The target is ribosomal large subunit pseudouridine synthase C from an unclassified Candidatus Peregrinibacteria.

Target sequence: MKKPIKILYEDDYIIAADKPPRMASVPSEGIQLWSTFLGRVQKQYADKGITPYLLHRLDMQTSGVLLFGKKGENRKALEDIFRDARTEKIYTALLRGVPRGDTLKFRLSARHGDERIYAETKFDLLKTFKIHRGICALVACRILTGRKHQIRQHFAGIGCPVVMDSQYGDERFNRDFRLTYRLGRQFLHAGTIKFFHPFLQKEIKIESPLAIDLKITLKRLGQYIPR

Starting minibinder: NGTFNFVDTLDAEDKKYKLKASVKIDLKKDTATFSARSGKDKISSKKPVKIKKTIEFEMDVEYKGNGTAEVTGKLNGQTVTKKKVKLEEAKD

Predicted structure:
């Protein structure tokens, strides 16, 4: 018997659900709908005659807030939330090393393609943890854009990859970290989304508590593990 | 050291072109350099740019006709290259 999906917020227009790690947001090659977060949310709402649809995505190994629309006629207005400059997404990440600075900005434009590709990650250092193989840094990451693997790529690019990131991280560091601190996925959590609700005409803030596996990891890091 | 890699595509004259860009970060010197490539045609900044609190990269691509584009690369607001590149067609 599978656990019901945790609903963080719901109104007549949207559902905010708490995505677990190790689950794809949507189907892809080799990943069927019923095994994805979309499929599971749709199953949970099937008895109500509702077929939820995603408004955005999280990486498979990222936990946290994921928004869904309910009624098809509302899709365009709800999707526009993610093009609205008032929309703010805050993640919690643990990094290998301590990042310098506070902002990573990348812009690509093609005049005849008309689209500027823009990615911006702002971050604040929350805490550092000394470990036997260096230092880890806990950061709050504020993003206005959601490019593929944006946070993971941005921090890897400045030499401070997200801890346990299997693609952009350091395999030896991650193996040692898994053995010592017993975390089995990237330390990245989509903890907060703030947006202007186009139908309720007010700001909505939705929070997902840090996932339990990440909380346990922080306890182990911060405990000066007993000698 | 750090590296950011990007792929940009451009539709022009009923063709689809692609351009790859790279920003390399020297974490010891706190500097960045830019390069871009399409097929065999490559441009790069010769002079590193100091980076501090913000790492900002911008690339503008302006199509000039006959499979050629002018590429402008900026690091932290500083133009580090502005040159024409012969574009490679993207495969379907």
């Amino acid at each position: 018997m599978k656990k019901p999906i945790k609903i963080l917020y719901e109104d007549d227009y949207i559902i905010a659900a708490d995505k677990p790690p190790r689950m794809a947001s949507v189907p892809s090659e080799g990943i069927q709908l019923w095994s994805t977060f979309l499929g599971r949310v749709q199953k949970q709402y099937a008895d109500k005659g509702i077929t939820p649809y995603l408004l955005h995505r999280l990486d498979m190994q990222t936990s946290g807030v994921l928004l869904f629309g309910k009624k098809g006629e509302n899709r365009k207005a709800l999707e526009d939330i993610f093009r609205d400059a008032r929309t703010e997404k805050i993640y919690t990440a643990l990094l290998r090393g301590v990042p310098r600075g506070d902002t990573l900005k990348f812009r690509l434009s093609a005049r005849h393609g008309d689209e500027r590709i823009y990615a911006e990650t702002k971050f604040d250092l929350l805490k550092t943890f000394k470990i036997h193989r260096g230092i880890c840094a806990l950061v709050a990451c504020r993003i206005l854009t959601g490019r593929k693997h944006q946070i993971r790529q941005h921090f890897a690019g400045i030499g401070c990859p997200v801890v346990m990131d299997s693609q952009y991280g350091d395999e030896r560091f991650n193996r040692d970290f898994r053995l010592t601190y017993r975390l089995g996925r990237q330390f990245l959590h989509a903890g907060t989304i703030k947006f202007f609700h186009p139908f309720l005409q007010k700001e909505i803030k939705i929070e997902s508590p840090l996932a339990i596996d990440l909380k346990i990891t922080l306890k182990r890091l911060g405990q000066y593990i007993p000698r | 050291n750090g590296t950011f890699n990007f792929v940009d595509t451009l539709d022009a004259e009923d063709k689809k072109y692609k351009l790859k860009a790279s920003v390399k970060i020297d974490l010891k010197k706190d500097t960045a350099t830019f390069s871009a490539r399409s097929g065999k045609d490559k441009i790069s900044s010769k002079k590193p740019v100091k980076i501090k609190k913000t790492i900002e990269f911008e690339m503008d691509v302006e199509y000039k006709g006959n499979g050629t584009a002018e590429v402008t690369g900026k690091l932290n607001g500083q133009t580090v290259t502005k040159k024409k590149v012969k574009l490679e067609e993207a495969k379907d």

All structures and binding effects here are model predictions, so experiments might show something different.

## Mutant 1: positions 53 and 61

Engineered into the starting binder, K to L at position 53 and V to Q at position 61 greatly loosen predicted binding. The original residues pair backbone to backbone with the target, K53 with its D102 and T103, and V61 with its S109 and R111. The mutant cannot be placed reliably, leaving the cause open, and is dropped.

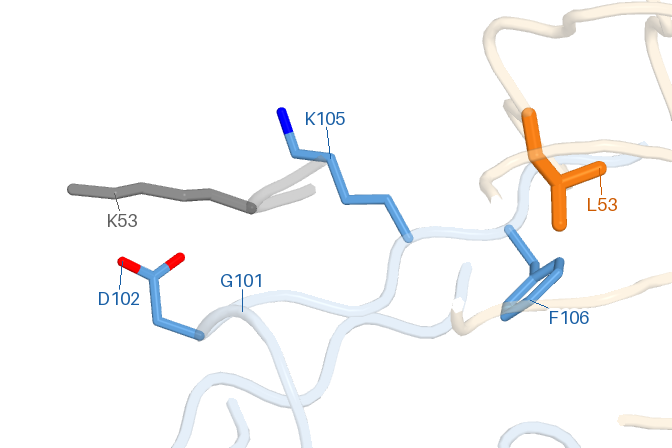
K to L at position 53, overlaid on the earlier pose near target G101 and D102, with the old side chain gray, the new orange and the target blue. These views use one predicted model apiece and draw its polar contacts as dashes; the text follows the consensus of the predictions, so the two can differ.

## Mutant 2: positions 57 and 58

The binder is changed by F to Y at position 57 and E to I at position 58, and predicted binding is severely impaired. In the binder's fifth strand, F57 rests against target F106 and L108, and E58 against target R107. No dependable complex emerges to show which mutation hurts.

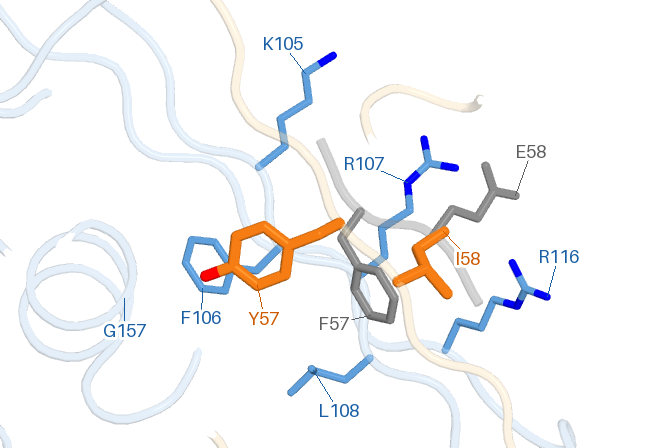
F to Y at position 57 and E to I at position 58, beside target F106, R107 and L108.

## Mutant 3: positions 27 and 30

Computed against the starting design, L to Q at position 27 with D to W at position 30 is positive for binding. Where L27 packs against target I158, Q27 hydrogen bonds to that residue's backbone and adds a backbone hydrogen bond with target R100. W30 lies against R100, replacing a salt bridge. Tryptophan's broad face suits arginine, though either mutation could explain the gain. Both are carried forward.

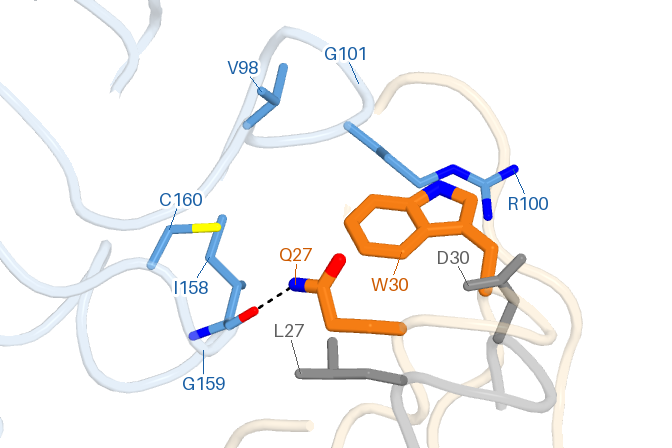
L to Q at position 27 and D to W at position 30, near target R100 and I158.

## Mutant 4: positions 6 and 25

With F to Y at position 6 and I to T at position 25 introduced, predicted affinity holds about steady. Y6 keeps target L108 and also reaches F106 and I117, while T25 hydrogen bonds to the backbone of target G157. Binder D60 loses its hydrogen bond to target S109, perhaps offsetting these additions. Neither mutation is kept.

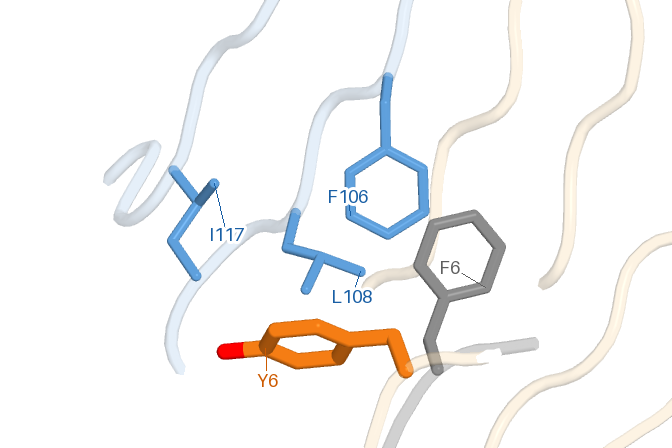
F to Y at position 6, with target F106, L108 and I117.

## Mutant 5: positions 53 and 55

K to W at position 53 with I to L at position 55 is predicted to be strongly affinity-reducing. Binder K53 and I55 pair with the target backbone at D102, T103 and K105, and I55 also contacts target L104. The mutant's placement is too uncertain to say what survives.

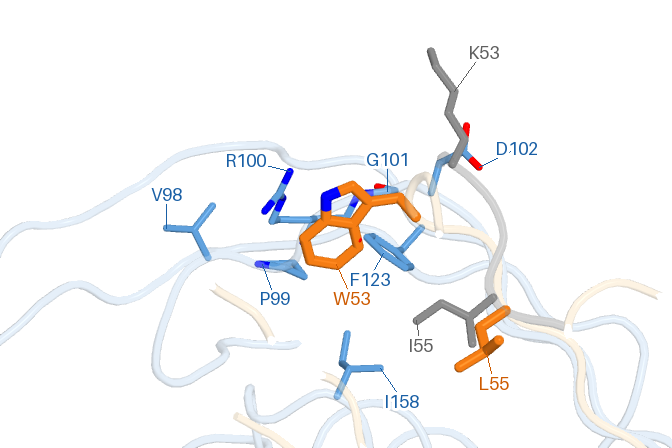
K to W at position 53 and I to L at position 55, overlaid on the earlier pose near target G101, D102 and I158.

## Mutant 6: positions 4 and 55

For F to K at position 4 with I to L at position 55, the computed verdict is detrimental. Binder F4 sits against target F106, H154 and G157. K4 keeps only F106 of these and hydrogen bonds to target Q153. L55 retains isoleucine's contacts, so losing the aromatic ring is the likelier cost.

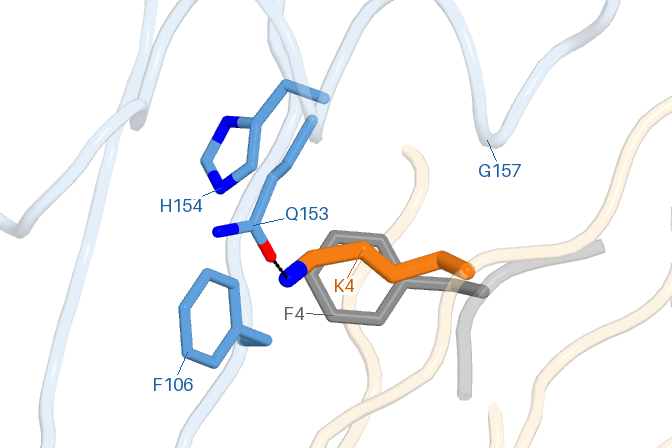
F to K at position 4, among target F106, Q153, H154 and G157.

## Mutant 7: positions 53 and 54

Engineered into the best design so far, K to I at position 53 and T to L at position 54 sharply loosen predicted binding. Binder K53 contacts target D102, and T54 lies against target T103 and K105. Again a hydrophobic residue at 53 comes with no trustworthy pose, which casts suspicion on it without isolating it.

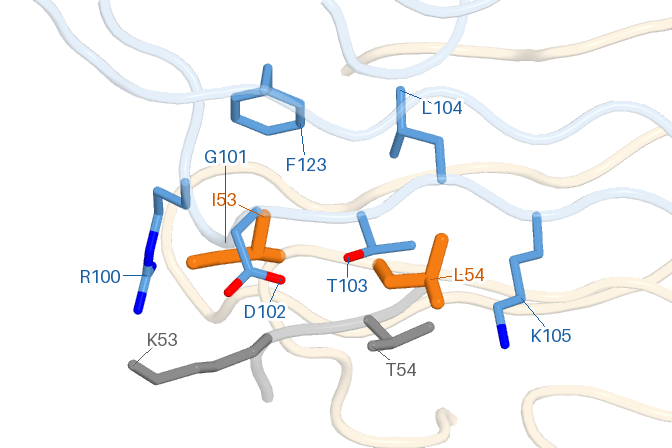
K to I at position 53 and T to L at position 54, overlaid on the earlier pose near target D102, T103 and K105.

## Mutant 8: positions 2 and 41

The binder receives G to L at position 2 and D to F at position 41, and a large predicted impairment follows. G2 grazes target A156 through G159, while D41 has no lasting target contact. Leucine might crowd that helix end, but without a reliable complex the contacts cannot explain the result.

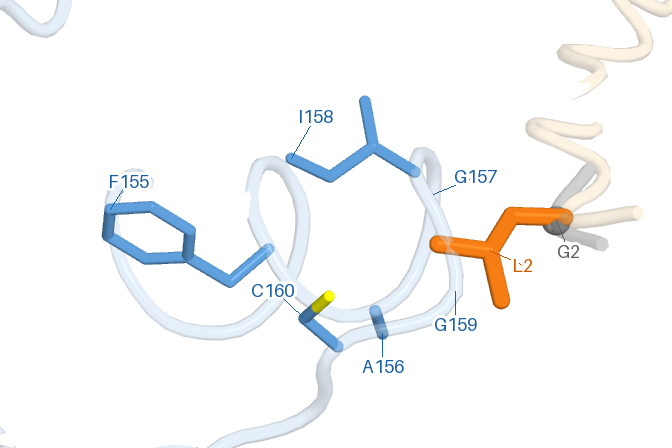
G to L at position 2, overlaid on the earlier pose beside target A156 through G159.

## Mutant 9: positions 6 and 57

Computed against the best design so far, F to S at position 6 with F to Y at position 57 is negative for binding. Both phenylalanines cover target L108. Small S6 hardly reaches it, and Y57 packs only against target F106. Binder M59 also loses its backbone bond to target R107. Uncovering the hydrophobic leucine plausibly contributes.

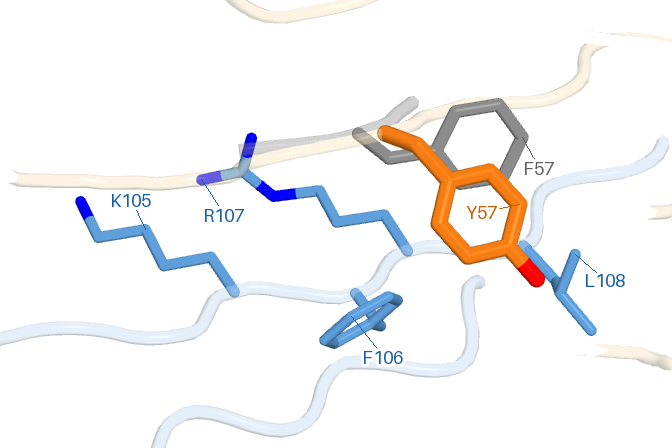
F to Y at position 57, beside target F106 and L108.

## Mutant 10: positions 6 and 30

With F to E at position 6 and W to D at position 30 introduced, predicted affinity falls. E6 contacts target F106 instead of L108, putting a charge against a nonpolar surface. D30 trades packing on target R100 for the original salt bridge. Either change could be costly.

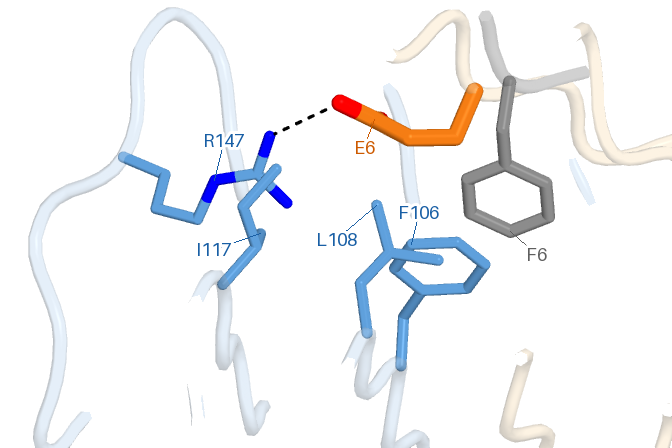
F to E at position 6, near target F106, L108 and I117.

## Mutant 11: positions 11 and 57

D to E at position 11 with F to K at position 57 is modelled as strongly affinity-reducing. D11 only brushes target R111, whereas F57 covers target F106 and L108. Lysine probably suits that greasy patch poorly, although there is no convincing pose to check.

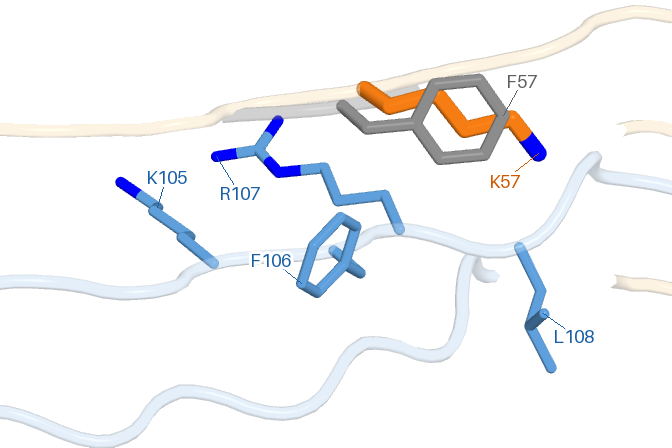
F to K at position 57, with target F106 and L108.

## Mutant 12: positions 8 and 25

For D to Q at position 8 with I to V at position 25, the computed verdict is beneficial. Both positions go from glancing contact to packing, the longer Q8 against target A110 and the smaller V25 against target I158. Binder V61 and W30 also gain contact with A110 and I158 respectively, suggesting a closer fit. Both mutations are carried forward.

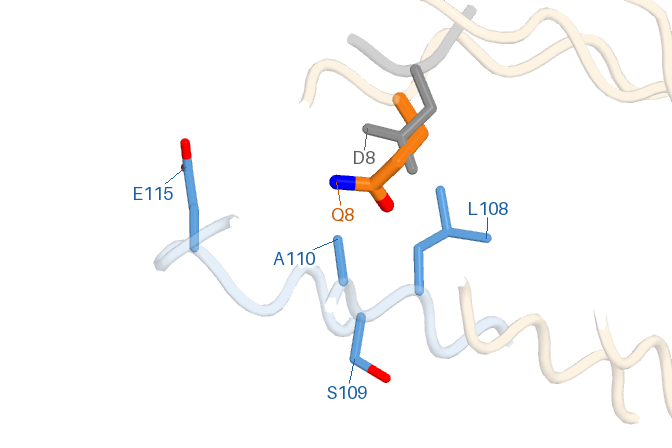
D to Q at position 8, near target S109 and A110.

## Mutant 13: positions 30 and 57

Built into the best design so far, W to K at position 30 and F to L at position 57 greatly loosen predicted binding. K30 replaces packing against target R100 and I158 with a positive charge near that arginine. L57 keeps its backbone bonds but loses target L108. Repulsion and poorer packing probably add up.

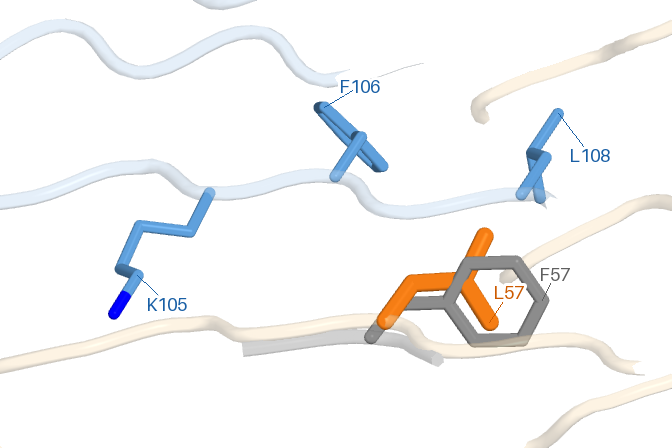
F to L at position 57, beside target F106 and L108.

## Mutant 14: positions 57 and 62

The binder is changed by F to L at position 57 and E to P at position 62, and predicted binding is impaired. L57 again misses target L108. P62 gives up a salt bridge to target R111, and binder V61 loses its backbone bonds to target S109 and R111, consistent with proline distorting the strand.

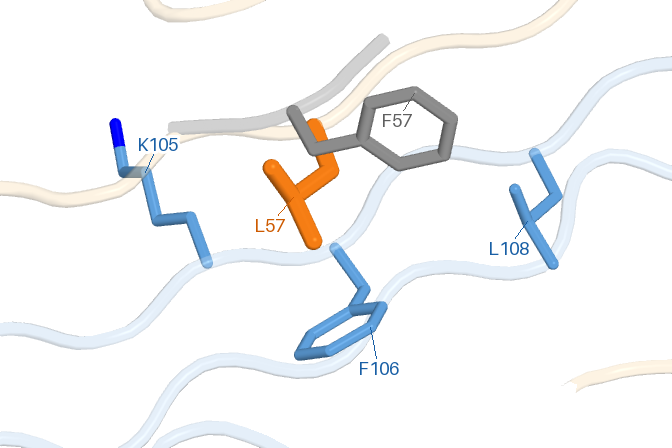
F to L at position 57, with target K105, F106 and L108.

## Mutant 15: positions 8 and 58

Computed against the best design so far, Q to I at position 8 with E to K at position 58 is positive for binding. I8 packs against target L108 instead of A110, and binder I55 gains target F106. Position 58 only skims target R107 with either charge, so fuller hydrophobic coverage is the likelier explanation, though unproven. Both mutations are carried forward.

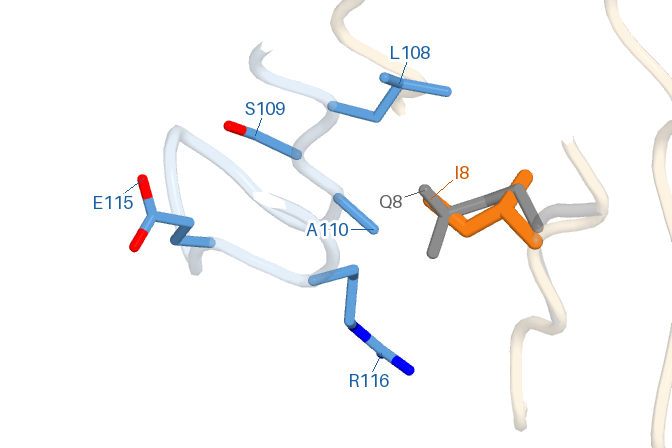
Q to I at position 8, near target L108 and A110.

## Mutant 16: positions 28 and 57

With K to E at position 28 and F to H at position 57 introduced, predicted affinity falls steeply. E28 turns a faint contact with target R100 into a backbone hydrogen bond, but H57 loses target L108 and binder I55 loses target F106. A smaller, more polar ring seems a poor substitute for phenylalanine.

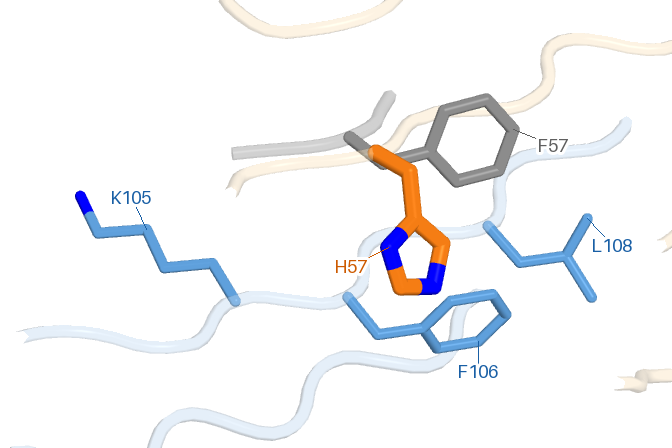
F to H at position 57, beside target F106 and L108.

## Mutant 17: positions 27 and 61

Q to M at position 27 with V to F at position 61 is predicted to be strongly affinity-reducing. M27 packs against target I158 and G159 but lacks glutamine's hydrogen bonds with target R100 and I158. F61 keeps the backbone pairing and adds target A110. The missing bonds may be responsible, though bulk at 61 could also hurt.

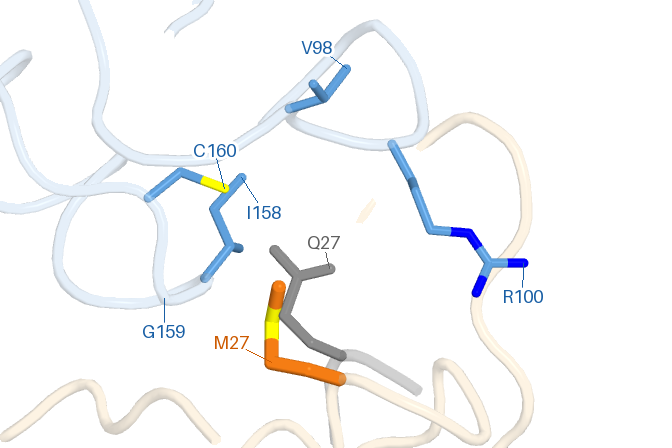
Q to M at position 27, near target R100, I158 and G159.

## Mutant 18: positions 55 and 56

For I to W at position 55 with E to D at position 56, the computed verdict is detrimental. W55 reaches target I158 and the R100 backbone but leaves F106, while D56 moves a salt bridge from target K105 to R107. Binder F57 loses target L108 and binder Q27 its bond to R100, suggesting that the large ring displaces its neighbors.

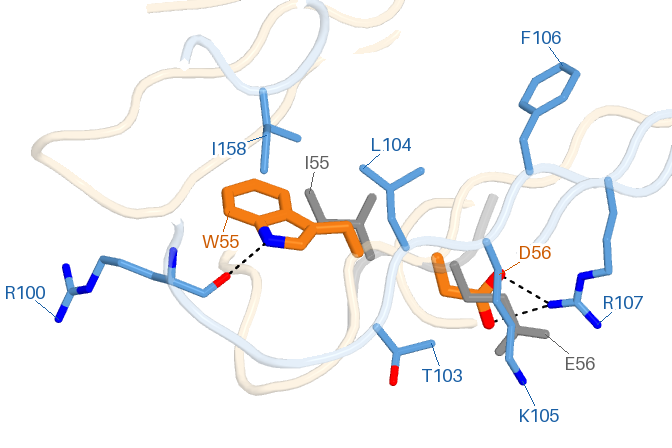
I to W at position 55 and E to D at position 56, with target R100, K105, R107 and I158.

## What the predictions favor

The best design overall is mutant 15, predicted to bind far better than the start. Its new residues are I8, V25, Q27, W30 and K58.

Final sequence: NGTFNFVITLDAEDKKYKLKASVKVDQKKWTATFSARSGKDKISSKKPVKIKKTIEFKMDVEYKGNGTAEVTGKLNGQTVTKKKVKLEEAKD

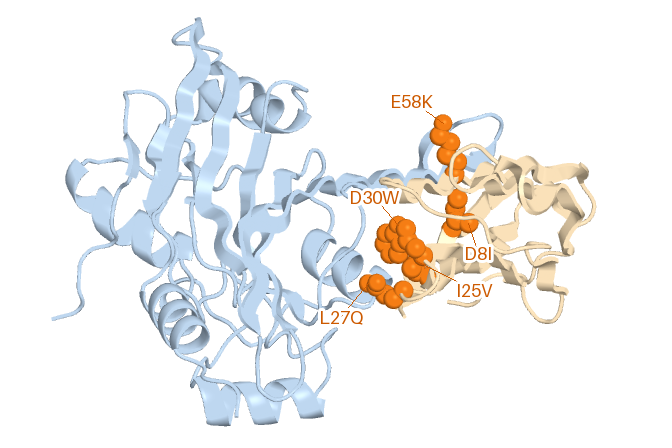
The final complex, with the target pale blue, the binder pale orange and side chains that differ from the start as orange spheres.

The predictions favor a binder edge whose positions 53, 55, 57, 59 and 61 pair with the target backbone from D102 to R111. Beside it, binder F4, F6, I8, I55, F57 and M59 form a hydrophobic cover over target F106 and L108. Phenylalanine at 57 stands out, as every mutant replacing it fares worse, and all of those with a reliable pose lose its L108 contact. Around target R100 and I158, the favored set is a compact valine at 25, a hydrogen-bonding glutamine at 27 and an aromatic tryptophan at 30.

The predictions argue against charges at binder positions 4, 6 and 57, lysine at 30, hydrophobic replacements at 53, tryptophan at 55 and proline at 62. Because the mutations come in pairs, each of these preferences remains an inference.